Engineer: The site on this C39 family peptidase mixes tryptophan and leucine side chains with polar, glycine-rich loops. How does a 66-residue minibinder cover the greasy parts while satisfying the hydrogen-bonding groups beside them?

The target is: MILAMAILGGGAVAAQAASRYVGSPVVVQEQSNWCWVAAGKSLTSYHAGSNPSQCTAYKWGKGGSTCPNNTGTLGNIYSILVSAGLANPGSISSGSRSFSNIQGDLNVNRPAVARWGWDNTGGSTGHIVVIRGYDNSVSTVSYMNPLNSSYQSNTYSWMVAGGGHKWTDTLYGAAN

The starting binder is: MSELLKKLLKAIEEKNKEEAKKIANEMDEKGELDSESSYIIHKHLEKHGYKALKKTKEGLEIVEKK

Co-folded model of the target and the binder:
Amino acid sequence: MILAMAILGGGAVAAQAASRYVGSPVVVQEQSNWCWVAAGKSLTSYHAGSNPSQCTAYKWGKGGSTCPNNTGTLGNIYSILVSAGLANPGSISSGSRSFSNIQGDLNVNRPAVARWGWDNTGGSTGHIVVIRGYDNSVSTVSYMNPLNSSYQSNTYSWMVAGGGHKWTDTLYGAAN
Amino acid sequence: MSELLKKLLKAIEEKNKEEAKKIANEMDEKGELDSESSYIIHKHLEKHGYKALKKTKEGLEIVEKK
């Protein structure tokens, strides 16, 4: 059963969709430490129709007049979203976000941002992806990975812990 | 790509776990393990039947699936 039939049973967002994908665009990071910049740009493009250069998004996230190859945090992404004019730049929480909450987010067009901590550093270094889709029938999520030129998918359990990472923090609820 | 990263990926392909562990620890000592290299290494490990590269008290270890 796909989204269309459930619309008659209530509001479209209340229907149990087997899958949903939102178009937070693929942004390939221009610098080795700019996964956070690329994630911010993806969200601003999706929500606000704002398409800053990655250097501009960097400056929105950290301030200043230059854009060196520096790491950033979900808080820096929050700042990018504020600068882009999002009415709600979201909230940051520790840990992974439940699969049901991810589905709820995506059902109202609010892709979440996951920070992965790498197992080889005990989480002190990490990576950032944008969760932009789910398929409830096989318990998978679709995500934009700034190190890949196309959307990727994997199981929800792998997103929480797998591929050498653990999901340590989430930015959720960003909306125009 | 660094020379050590190239050698590490080759050791993973060849299922030479001890050589891969040795190279990974050398990369760590030299500060060559950043987020991008960590992603590349873990993608390669998964492709070749391993689980992860993990920090332990004794250094970096390659974790087997199972």
């Amino acid at each position: 059963m796909i989204l269309a039939m459930a619309i008659l049973g209530g509001g479209a967002v209340a229907a149990q969709a087997a899958s949903r994908y939102v178009g937070s665009p693929v942004v390939v990071q221009e610098q080795s430490n700019w996964c956070w910049v690329a994630a911010g740009k993806s969200l601003t493009s999706y929500h606000a129709g704002s398409n800053p250069s990655q250097c501009t998004a960097y400056k929105w996230g950290k301030g200043g007049s230059t854009c060196p190859n520096n790491t950033g945090t979900l808080g820096n992404i929050y700042s990018i979203l504020v600068s882009a004019g999002l009415a709600n730049p979201g909230s940051i929480s520790s840990g992974s976000r439940s699969f049901s909450n991810i589905q709820g987010d995506l059902n109202v067009n609010r892709p979440a941002v996951a920070r992965w901590g790498w197992d080889n550093t005990g989480g002190s270094t990490g990576h950032i992806v944008v969760i932009r889709g789910y398929d409830n029938s096989v318990s998978t999520v679709s995500y934009m990975n700034p190190l890949n030129s196309s959307y990727q998918s994997n199981t929800y359990s792998w997103m929480v812990a797998g591929g050498g990472h653990k999901w340590t923090d989430t930015l959720y609820g960003a909306a125009n | 790509m660094s020379e050590l990263l190239k050698k590490l990926l080759k050791a993973i392909e060849e299922k030479n776990k001890e050589e891969a562990k040795k190279i990974a620890n050398e990369m760590d000592e030299k500060g060559e393990l950043d987020s991008e290299s960590s992603y590349i290494i873990h993608k390669h490990l998964e492709k070749h039947g391993y689980k992860a590269l993990k920090k332990t008290k004794e250094g970096l270890e390659i974790v087997e699936k199972k």

Analyst: All structures and binding outcomes here are computed predictions, not measurements. The binder's third helix lies against the target's Trp118 and Leu147, while its first strand pairs with the backbone of Asp119 and Asn120. Every residue numbered above 100 is the target's. Each mutant is compared with the reference, the best design so far.

Engineer: Is L53K predicted to strengthen or weaken binding?

Analyst: Predicted to weaken it greatly. Leu53, in the first strand, rests against Asn120, and their backbones hydrogen-bond. With lysine, no reliable pose emerges. Lysine could make the same backbone bond, so leucine's nonpolar packing probably matters.

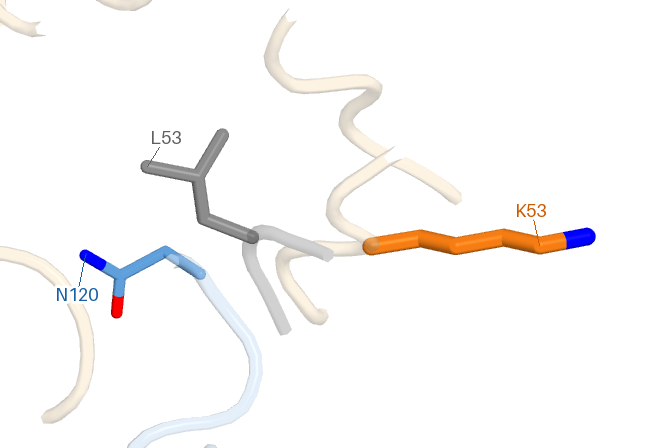
L53K overlaid on the earlier pose near Asn120, with the old side chain gray, the new one orange and target residues blue. Only one of the repeated predictions is pictured each time, with dashes for its possible hydrogen bonds; a bond that most other predictions lack is treated as absent in the text.

Engineer: Assume S35K is introduced. Is binding predicted to drop?

Analyst: Yes, sharply. The binder's Ser35, in the third helix, hydrogen-bonds to Trp118 and the Gly126 backbone. The mutant cannot be placed with confidence, perhaps because lysine is too long for the space serine occupies.

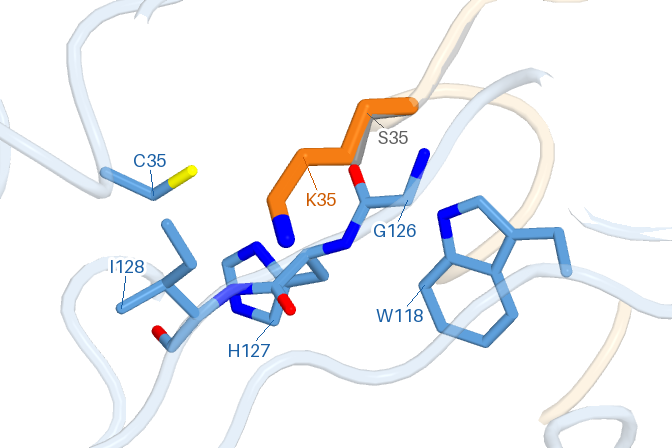
S35K overlaid on the earlier pose, among the target's Cys35, Trp118, Gly126 and His127.

Engineer: Is it true that E36K would leave binding unaffected?

Analyst: No, predicted binding rises, and this mutant becomes the reference. Glu36, on the same helix, touches the target's Ser32 and Leu147; lysine keeps only the Leu147 contact. Reversing the charge may help, but the contacts alone don't explain the gain.

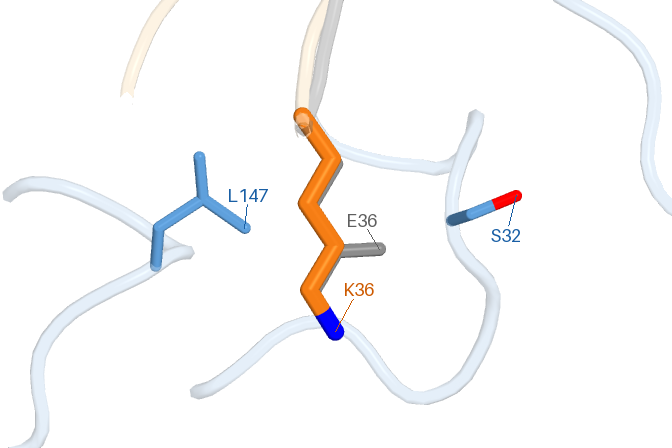
E36K beside the target's Ser32 and Leu147.

Engineer: Should H42Q strengthen or weaken binding?

Analyst: It is predicted to weaken it severely. His42, further along the helix, sits against Asn120, Gly163 and Gly164, whereas glutamine leaves the pose uncertain. A flat ring may suit this glycine surface better than a flexible amide does.

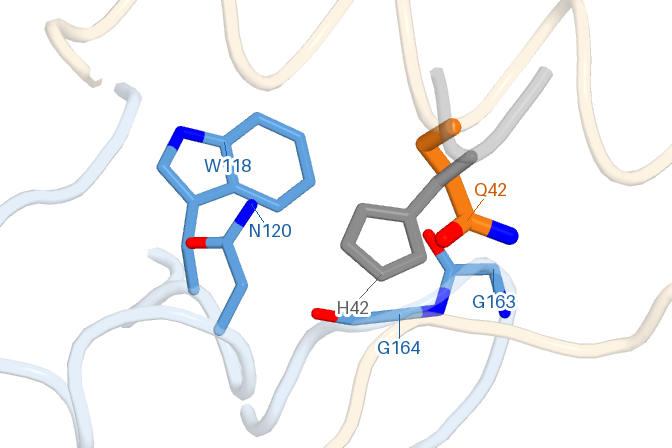
H42Q with the target's Trp118, Asn120, Gly163 and Gly164.

Engineer: Suppose L60Q and K66Q come together. Does predicted binding drop?

Analyst: No, it rises, and both replacements join the reference. Leu60, in the second strand, leans on Asn120; glutamine instead hydrogen-bonds to that residue's backbone. Binder position 66, in a loop, makes no lasting target contact either way. The new bond is a plausible cause, though neither replacement is tested alone.

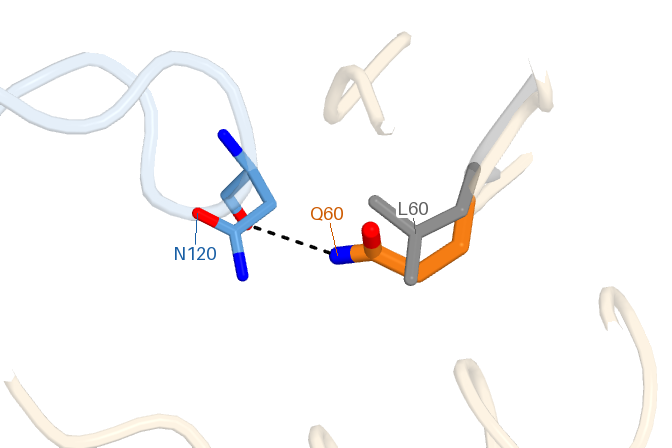
L60Q beside the target's Asn120.

Engineer: Would Y39M leave binding unchanged?

Analyst: No, predicted binding falls steeply. Tyr39, on the third helix, covers Trp118 and Leu147. Methionine touches those plus Trp116, His127 and Asn145, but the binder's Ser35 loses its backbone hydrogen bond to Trp118, and His42 loses contact with that tryptophan. Touching more residues apparently cannot compensate for unsettling the neighbors.

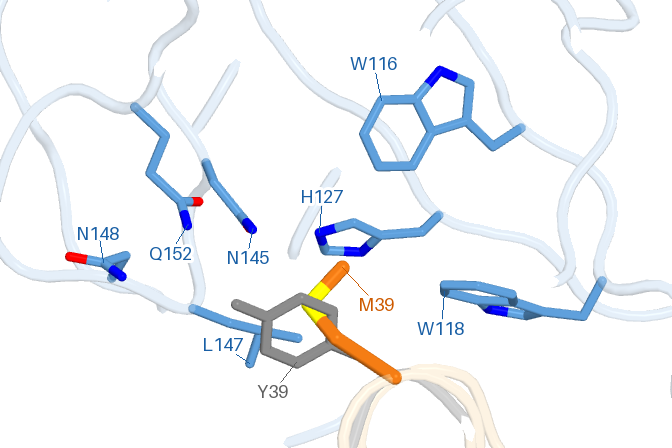
Y39M among the target's Trp116, Trp118, His127, Asn145 and Leu147.

Engineer: Is H42S expected to strengthen or weaken binding?

Analyst: Expected to weaken it. In this reference, His42 contacts Trp118, Gly163 and Gly164 and hydrogen-bonds to Asn120. Serine retains only Gly163, bonding to its backbone, and Ser35 again loses its backbone bond to Trp118. New contacts from the binder's Leu33 to Asn120 and Lys54 to Asp119 seem insufficient to replace the ring's broad coverage.

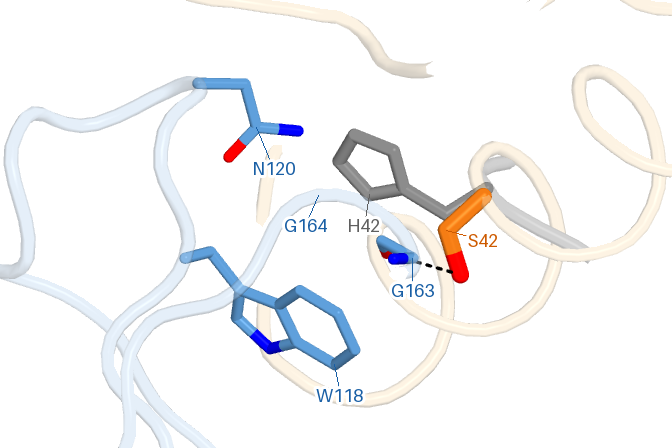
H42S with the target's Trp118, Asn120, Gly163 and Gly164.

Engineer: With K51E, is binding predicted to drop?

Analyst: Yes, a great deal. Lys51, in the binder's first strand, only grazes Gly164, yet glutamate leaves no dependable pose. So faint a contact doesn't explain the loss; an effect of charge on the fold or the interface is possible.

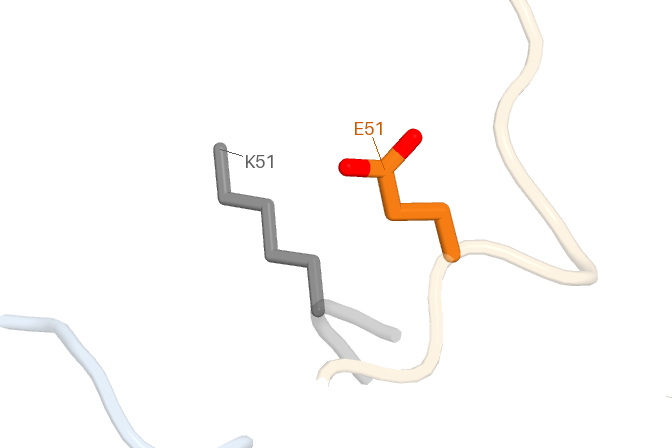
K51E overlaid on the earlier pose, with no target residue near enough to draw.

Engineer: Is it true that Q60R would make no difference?

Analyst: No, modelled binding is far weaker. Gln60's hydrogen bond to the Asn120 backbone disappears, arginine finds no stable partner, and the binder sits differently. A long, charged side chain may fit poorly where both leucine and glutamine reach Asn120.

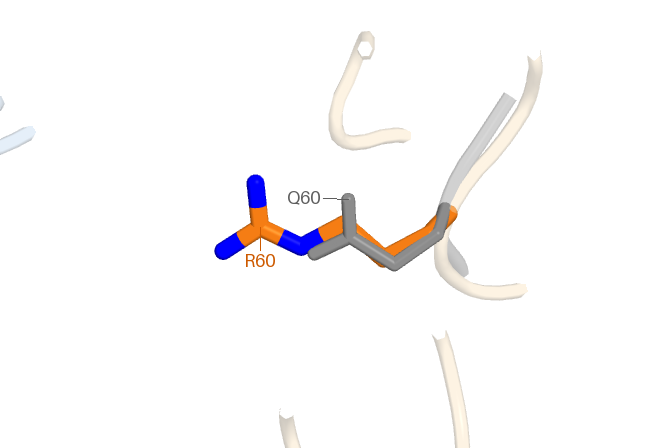
Q60R with the old binder overlaid on the new pose and no target residue near enough to draw.

Engineer: Does E46S strengthen or weaken predicted binding?

Analyst: Neither; it stays about the same, so the reference keeps Glu46. This helix residue hydrogen-bonds to the Gly163 backbone, while serine has no persistent contact. That bond appears dispensable.

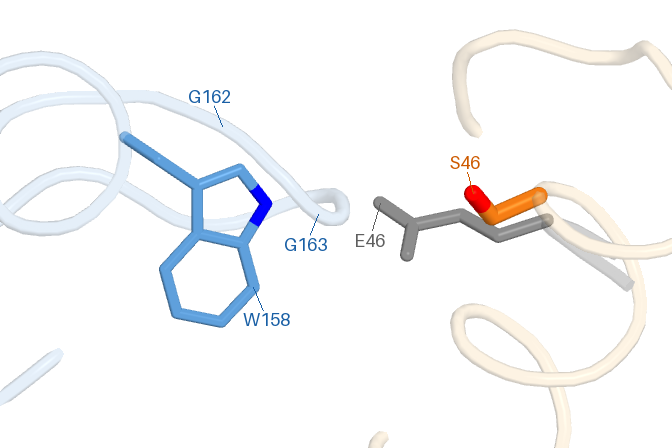
E46S near the target's Trp158, Gly162 and Gly163.

Engineer: Assume L33S and A52Y are both introduced. Is binding predicted to drop?

Analyst: No, it is predicted to stay level, and neither is kept. The binder's loop residue Leu33 skims Asn120, Thr121 and Thr125; serine there bonds through its backbone to Thr125. In the first strand, tyrosine turns Ala52's glancing contact with Gly164 into real packing. Lys54 gains contact with Asp119, but Glu46 loses its bond to Gly163. These shifts may cancel, or each may matter little.

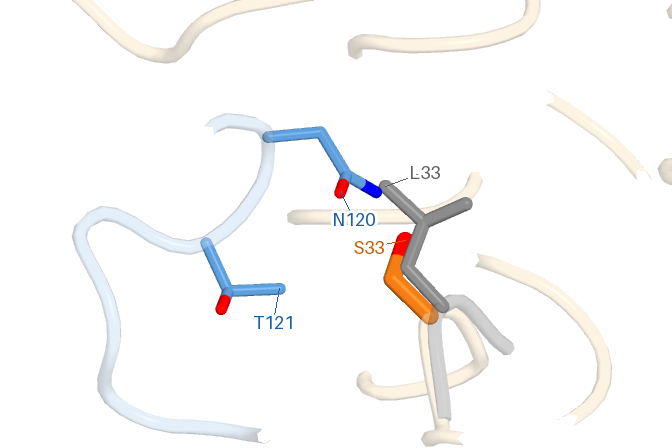
L33S near the target's Asn120 and Thr121.

Engineer: Would binding be unaffected by D34T?

Analyst: No, it is predicted to rise, making this mutant the reference. Asp34, in the loop before the binder's third helix, brushes the target's Ser32 and Asn33; threonine brushes Trp118 and Thr125 instead. Such light contacts don't account for the gain. Removing a negative charge might help, as E36K also suggests.

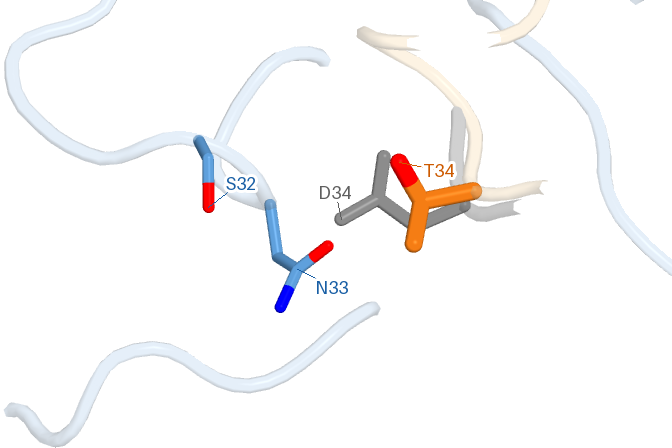
D34T near the target's Ser32 and Asn33.

Engineer: Is A52S predicted to tighten or loosen binding?

Analyst: Neither; predicted binding holds about steady, and Ala52 stays. Both alanine and serine scarcely reach Gly164, so the added hydroxyl seems to offer little.

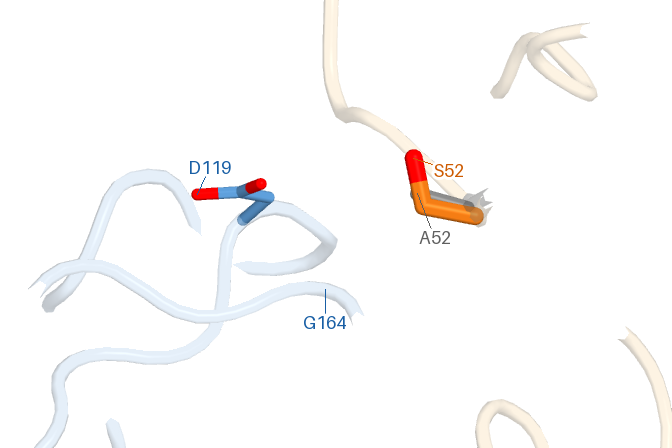
A52S near the target's Asp119 and Gly164.

Engineer: Suppose Y39R is introduced. Does predicted binding fall?

Analyst: Yes, drastically. Tyr39 lies against Trp118 and Leu147, and arginine yields no convincing placement. Burying a charge against those nonpolar side chains is probably costly.

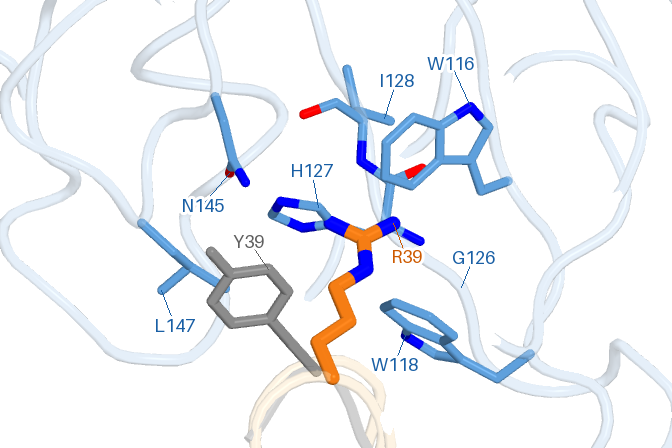
Y39R overlaid on the earlier pose, among the target's Trp116, Trp118, His127 and Leu147.

Engineer: Is it true that Y39L would leave binding unaffected?

Analyst: No, predicted binding drops heavily. Tyrosine's packing against Trp118 and Leu147 gives way to an uncertain pose. Since leucine and methionine are both hydrophobic, the position likely needs the aromatic ring's shape as well as its greasiness.

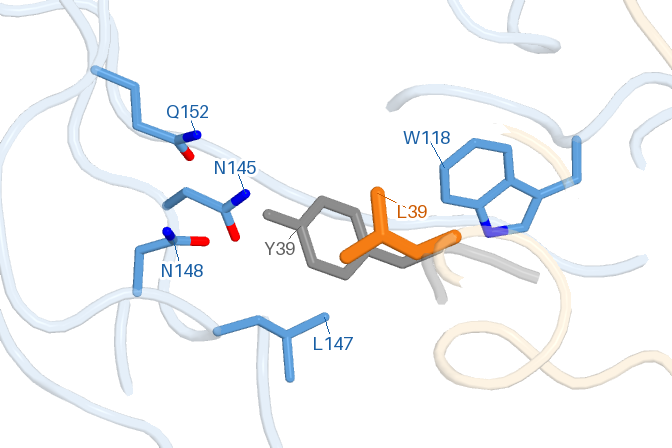
Y39L among the target's Trp118, Asn145, Leu147 and Gln152.

Engineer: Which design comes out best overall?

Analyst: The one carrying D34T, E36K, L60Q and K66Q. It is predicted to bind far better than the start, with a confidently modelled interface.

Its sequence is: MSELLKKLLKAIEEKNKEEAKKIANEMDEKGELTSKSSYIIHKHLEKHGYKALKKTKEGQEIVEKQ

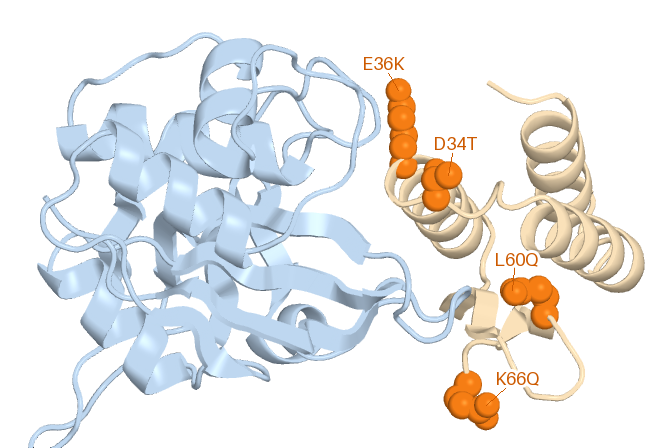
The final complex, with the target pale blue, the binder pale orange and side chains that differ from the start as orange spheres.

Engineer: What does this target want from a binder?

Analyst: The predictions favor a helix presenting a small hydrogen-bonding serine at 35, an aromatic tyrosine at 39 against Trp118 and Leu147, and a histidine ring at 42 spanning Trp118, Asn120 and the glycine loop. Alongside it, they favor a strand paired with Asp119 and Asn120, with nonpolar Leu53 against Asn120 and neutral Gln60 reaching its backbone from the next strand.

They also prefer threonine at binder position 34 and lysines at 36 and 51 to the acidic alternatives, while 33, 46 and 52 appear tolerant. They argue against lysine at 35 or 53, arginine at 60, and giving up the ring at 39 or 42.